# Fitting a minibinder to an AraC-type DNA-binding protein

How does a small protein cover greasy side chains without stranding the charged and polar groups beside them? That is the problem posed by this site on an AraC-type DNA-binding protein from Peptoniphilaceae. Burying hydrocarbon is generally favorable, but a polar group stripped of water needs a new partner.

The target sequence, which may be one domain of the protein: MLNQIALAEQLSPSTVKEAINIYSTNIKNTNYNVNSIKKYLNTLNIFLYTYFLLKYNRDLENLAHKNDKIISNENNLQNLIHFGEKLIKEYSNNLEITLEKNDHLIIKNALDIINVTFNKKITLTEIADKLHISKNYLCCLFKKETGYRFCEYINILRVNRAKLLIIQSRKNFDYIAYDCGFSSQSHFSTTFKKYTGTTPNQFKININNTKKSP

The starting binder, 68 residues with two helices facing the target: MTPEEKEEVKQIFLNPYRELRREFMDADGYDPDFGLADDLLREFDEDFEEKRDKVIRRFGLPKFSLND

All structures and binding effects here are computed predictions, and none is a laboratory measurement. Every swap is made in the binder, and each mutant is compared with the working design, meaning the best one so far.

## The end of helix 1 and its neighbors

What happens on changing Asp28 to Ile, at the end of helix 1?

Prediction: Predicted affinity rises sharply, and this mutant becomes the working design. Asp28 has no lasting partner, whereas Ile lies against target Cys139 and Cys151 and makes a backbone-to-backbone hydrogen bond with Cys151. A hydrocarbon side chain probably suits these weakly polar cysteines better than a carboxylate does. The whole binder also shifts, so the benefit may not be purely local.

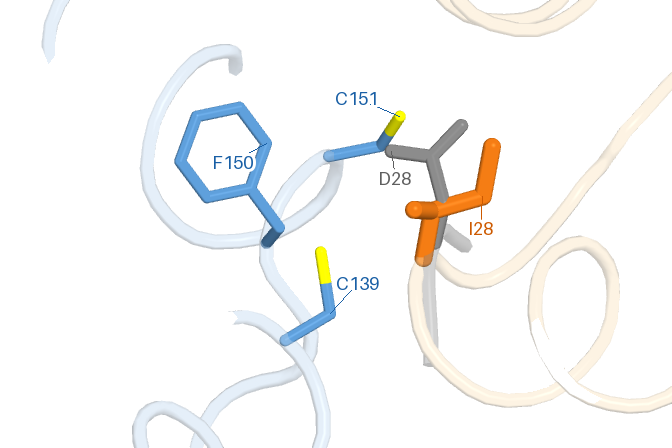
Asp28 to Ile near target Cys139, Phe150 and Cys151, with the old binder laid onto the new pose, the old side chain gray, the new one orange and target residues blue. These views use one predicted model apiece and draw its polar contacts as dashes; the text goes by what most predictions agree on, which may be fewer bonds.

What about Phe24 to Trp in helix 1, with Phe44 to Met in helix 2?

Prediction: Predicted affinity falls steeply. Phe24 nestles against target Leu124, Lys135 and Cys139, while Trp trades these for packing and a hydrogen bond with Asn136. Met44 only grazes target Lys135, where Phe rested. Both swaps lose packing, so either could be responsible.

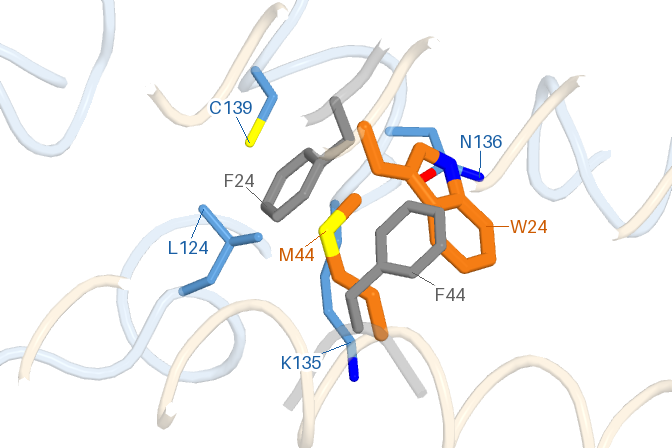
Phe24 to Trp and Phe44 to Met beside target Leu124, Lys135, Asn136 and Cys139.

## The connecting loop and the end of helix 2

How does the binder fare with Phe34 to Asp in the loop and Arg58 to Val in helix 2?

Prediction: The pair raises predicted affinity, and both swaps are kept. Position 34 gives up contact with target Thr190, Thr191 and Lys194 for a hydrogen bond to Asn155. Val58 touches target Tyr49 and Glu61 as Arg did, and binder Lys54 gains a salt bridge to that glutamate. The new polar pairings may explain the gain.

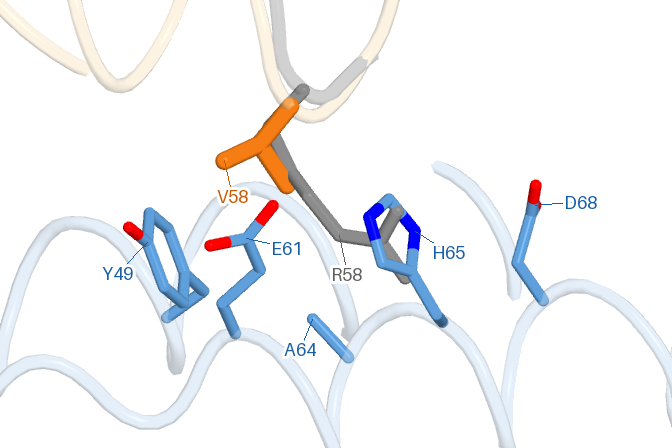
Arg58 to Val near target Tyr49, Glu61 and Ala64.

## Along helix 1

Does changing Ala27 to Gly matter?

Prediction: Predicted affinity holds about level, and the working design keeps Ala. Its methyl group touches target Cys139 and Cys140, while Gly only skims that surface. The small contact appears to contribute little.

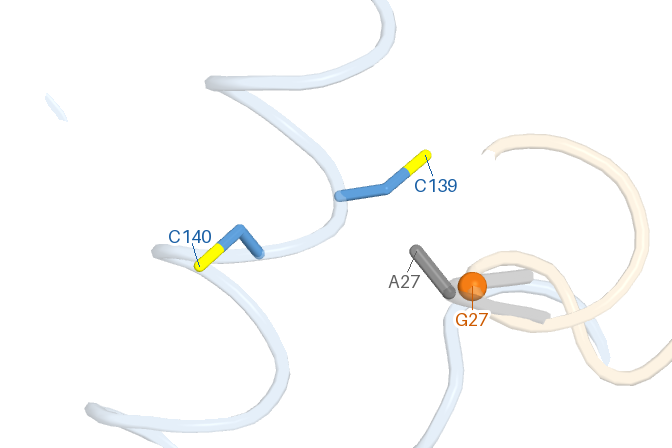
Ala27 to Gly beside target Cys139 and Cys140.

What comes of combining Ile12 to Met, Phe13 to Val and Ala27 to Tyr with Glu43 to Ile in helix 2?

Prediction: This mutant's predicted affinity falls. Met12 retains target Ile46 and Phe47, and Tyr27 retains Cys139 and Cys140. However, Val13 largely loses the ring's contact with target Thr50 and Leu54, and Ile43 gives up hydrogen bonds to Leu124 and Thr125. These losses are plausible causes, though neither is isolated.

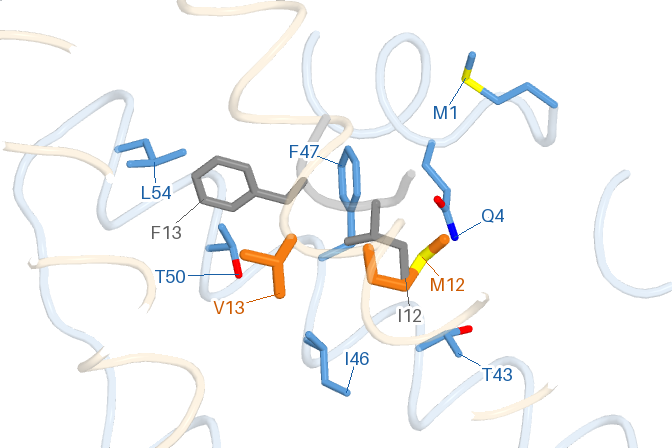
Ile12 to Met and Phe13 to Val near target Ile46, Phe47, Thr50 and Leu54.

And Leu20 to Val, on its own?

Prediction: Predicted affinity falls. Val keeps Leu's contacts with target Leu54 and Asn136 and adds Lys55, so the local contacts do not explain the result. One possibility is that Val, which branches next to the backbone, is less comfortable at this point in the helix.

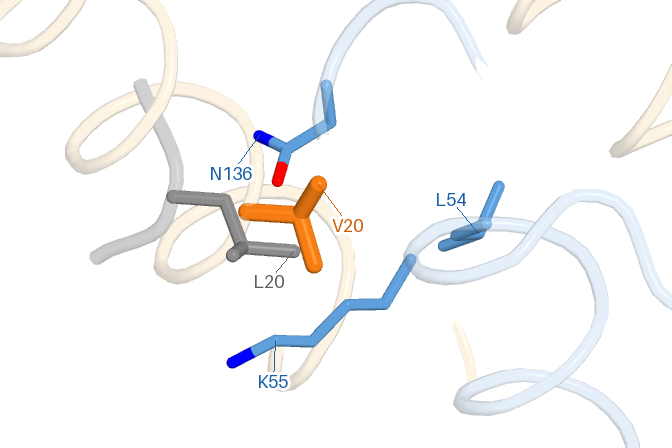
Leu20 to Val beside target Leu54, Lys55 and Asn136.

## Along helix 2

What is the effect of Glu43 to Gln?

Prediction: There is little change in predicted affinity, so Glu stays. Glu hydrogen-bonds to the target backbone at Leu124 and Thr125, and to the Thr125 side chain. Gln bonds to the backbone at Ile122 and Leu124. Reach and hydrogen bonding seem to matter more here than charge.

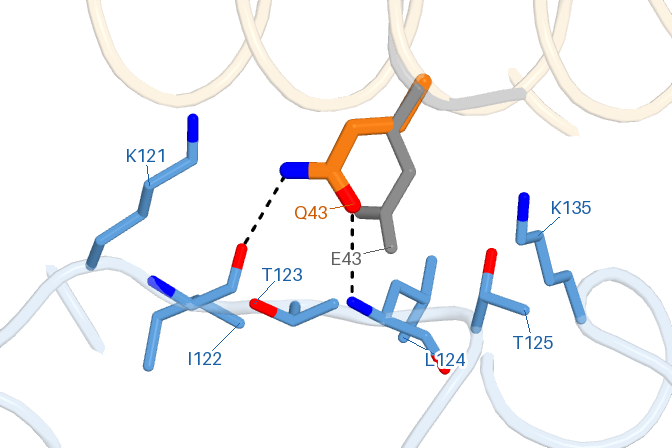
Glu43 to Gln near target Ile122, Thr123, Leu124 and Thr125.

Where do Asp39 to Arg and Phe48 to Asp lead?

Prediction: Predicted affinity falls a long way. Beforehand, Asp39 only brushes target Ser183, while Phe48 leans on target Leu54. The mutant cannot be placed reliably on the target, so its contacts are unknown. Putting a carboxylate beside a leucine is a likely cost, but Arg39 may contribute too.

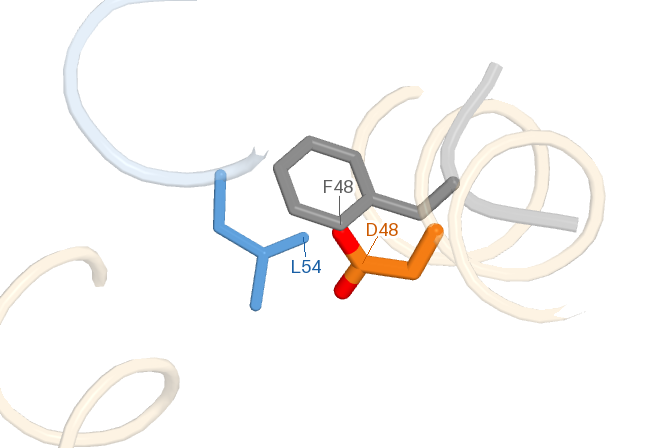
Phe48 to Asp with target Leu54.

What if a mutant carries Phe13 to Gln, Glu43 to Asp, Lys51 to Asn and, in the tail, Leu61 to Glu?

Prediction: A large fall in predicted affinity follows. Gln13 loses target Leu54, Asp43 loses the bonds to Leu124 and Thr125, and Asn51 keeps Leu53 but loses Leu54 and Asn57. Binder position 61 leaves target Ile46 and brings a negative charge near the target's own Glu61. Several penalties probably add up.

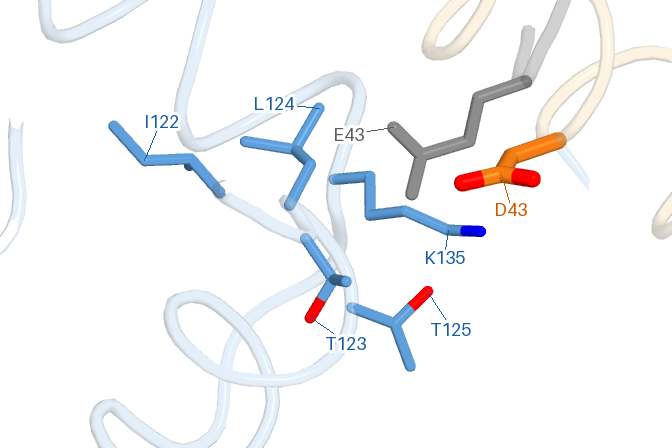
Glu43 to Asp near target Leu124, Thr125 and Lys135.

## Across both helices

How do Pro16 to Ile, Glu19 to Tyr, Phe48 to Met and Phe59 to Tyr behave together?

Prediction: Predicted affinity rises, and all four enter the working design. Pro16 touches only target Leu54, whereas Ile also covers Phe47, Thr50 and Tyr51. Glu19 has no regular partner, but Tyr lies against target Ile5 and hydrogen-bonds to Glu9. Met48 retains target Leu54, and Tyr59 retains Ile46 and Tyr49. Fuller packing along helix 1 is a reasonable explanation, though the credit belongs to the group.

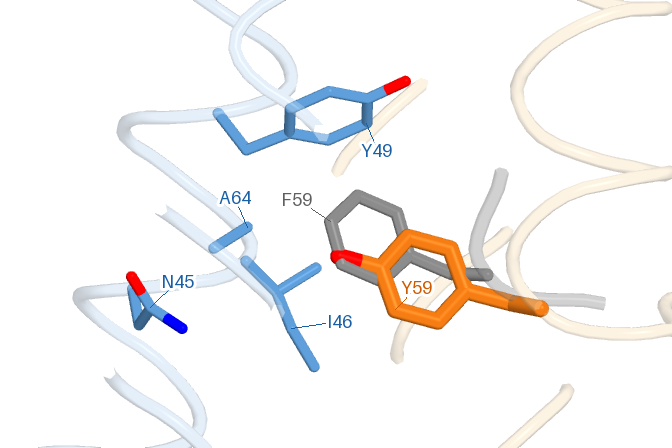
Phe59 to Tyr near target Asn45, Ile46, Tyr49 and Ala64.

What about Ala27 to Phe, Leu36 to Gly, Lys51 to Arg and Val58 to Phe?

Prediction: Predicted affinity is essentially unchanged, and none is adopted. Phe27 reaches target Phe142 and Lys143, Phe58 adds Tyr49 and Ala64, and Arg51 keeps Lys's neighbors. Gly36 abandons target Cys151 and Ile154. Gains and losses may cancel, or each may simply be small.

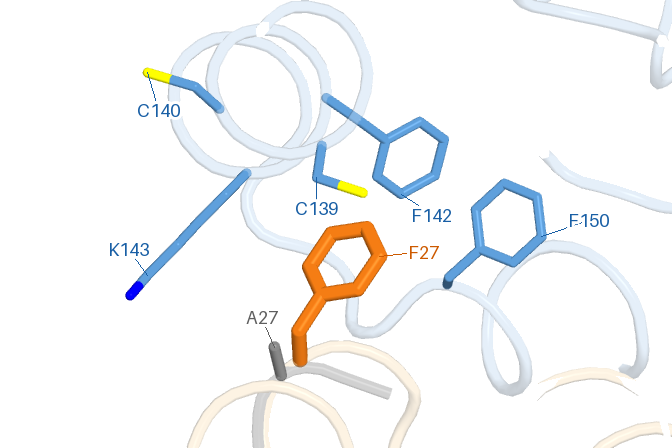
Ala27 to Phe near target Cys139, Phe142, Lys143 and Phe150.

What follows from Glu43 to Asp with Asp47 to Asn?

Prediction: Together they lower predicted affinity. Asp43 forms a salt bridge with target Lys135, while Asn47 loses one to the same lysine. The hydrogen bonds to target Leu124 and Thr125 disappear again, suggesting that Asp, one carbon shorter than Glu, cannot reach them.

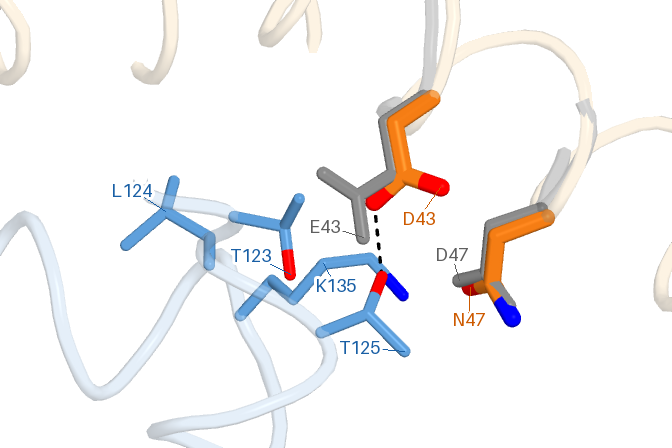
Glu43 to Asp and Asp47 to Asn beside target Thr123, Leu124, Thr125 and Lys135.

## Helix 1 and the loop beyond it

How does the design respond to Ile16 to Tyr, Asp26 to Asn, Asp34 to Gly and Leu36 to Phe?

Prediction: Its predicted affinity falls. Tyr16 loses target Thr50 but reaches Ile5 and Lys55, and Phe36 keeps Leu's partners. Asn26 forfeits salt bridges to target Lys143 and Arg149, and Gly34 loses hydrogen bonds to Asn155 and His187. The missing polar links offer a likely reason, although the larger rings may also fit less well.

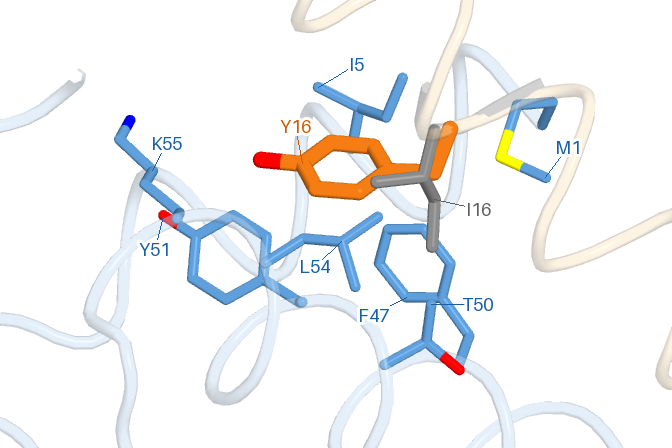
Ile16 to Tyr near target Ile5, Phe47, Thr50, Tyr51, Leu54 and Lys55.

What do Ile16 to Val and Ala27 to Leu do?

Prediction: Predicted affinity stays about the same, and the working design stands. Val16 meets the same target residues as Ile, and Leu27 adds target Lys143. As with Phe, extra contact at position 27 brings no evident net benefit.

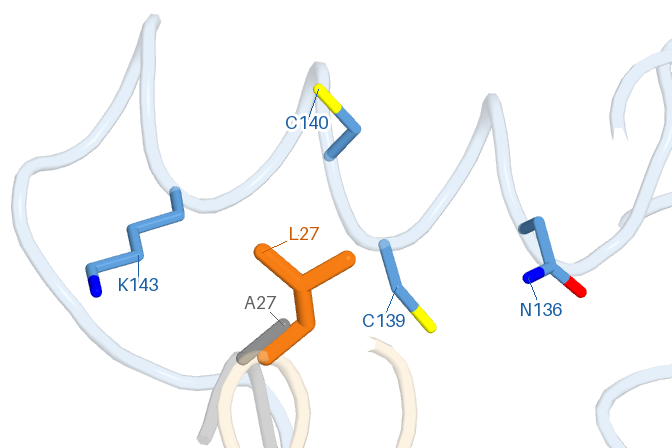
Ala27 to Leu near target Asn136, Cys139, Cys140 and Lys143.

What happens with Glu8 to Trp and Ile28 to Glu, at opposite ends of helix 1?

Prediction: The result is a fall in predicted affinity. Trp8 exchanges a salt bridge with target Lys39 for contacts with Met1 and Thr43. Glu28 still hydrogen-bonds to the target but no longer packs against Cys139, Phe150 and Cys151, and binder Asp26 loses its salt bridges. This fits a preference for hydrocarbon at position 28, though Trp8 may share the blame.

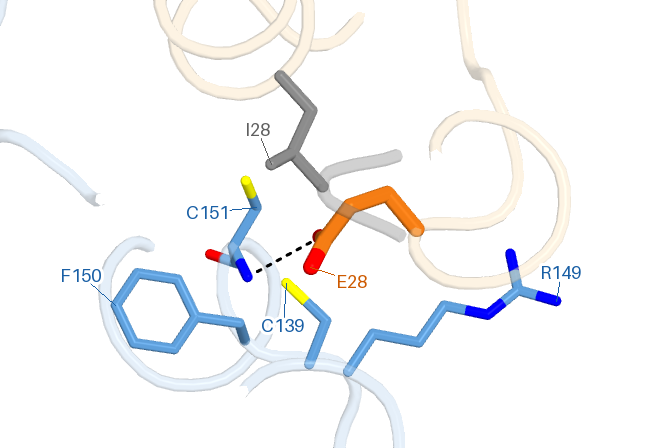
Ile28 to Glu beside target Cys139, Arg149, Phe150 and Cys151.

## The whole interface

The best design overall carries Pro16 to Ile, Glu19 to Tyr, Asp28 to Ile, Phe34 to Asp, Phe48 to Met, Arg58 to Val and Phe59 to Tyr. Its predicted affinity is far above that of the start, and its interface is modelled with confidence.

Its sequence: MTPEEKEEVKQIFLNIYRYLRREFMDAIGYDPDDGLADDLLREFDEDMEEKRDKVIRVYGLPKFSLND

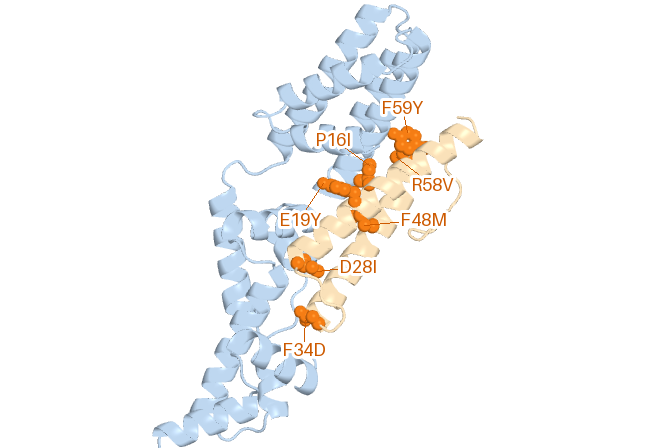
The whole final complex, with the target pale blue, the binder pale orange and side chains that differ from the start as orange spheres.

What, then, does this target want? The predictions favor nonpolar cover on two patches. Around target Cys139, Phe150 and Cys151, the clearest preference is binder Ile28, with Phe24 alongside. On the target helix running through Ile46, Phe47, Thr50 and Leu54, the favored designs place Ile12, Phe13, Ile or Val at 16, Leu20, and Met or Phe at 48. Binder Tyr19 extends that cover to target Ile5 and Glu9.

Around these patches, the predictions favor polar side chains that reach their partners: Glu or Gln at 43 for the target backbone near Leu124, Asp26 for target Lys143 and Arg149, and Asp34 for target Asn155 and His187. Binder position 27 seems tolerant of size.

They argue against Val at binder position 20 and an acid at 28. More tentatively, because these swaps come in groups, they discourage Trp at 24, small or polar residues at 13, Asp or Ile at 43, and acids at 48 or 61, where the binder faces the target's hydrocarbon.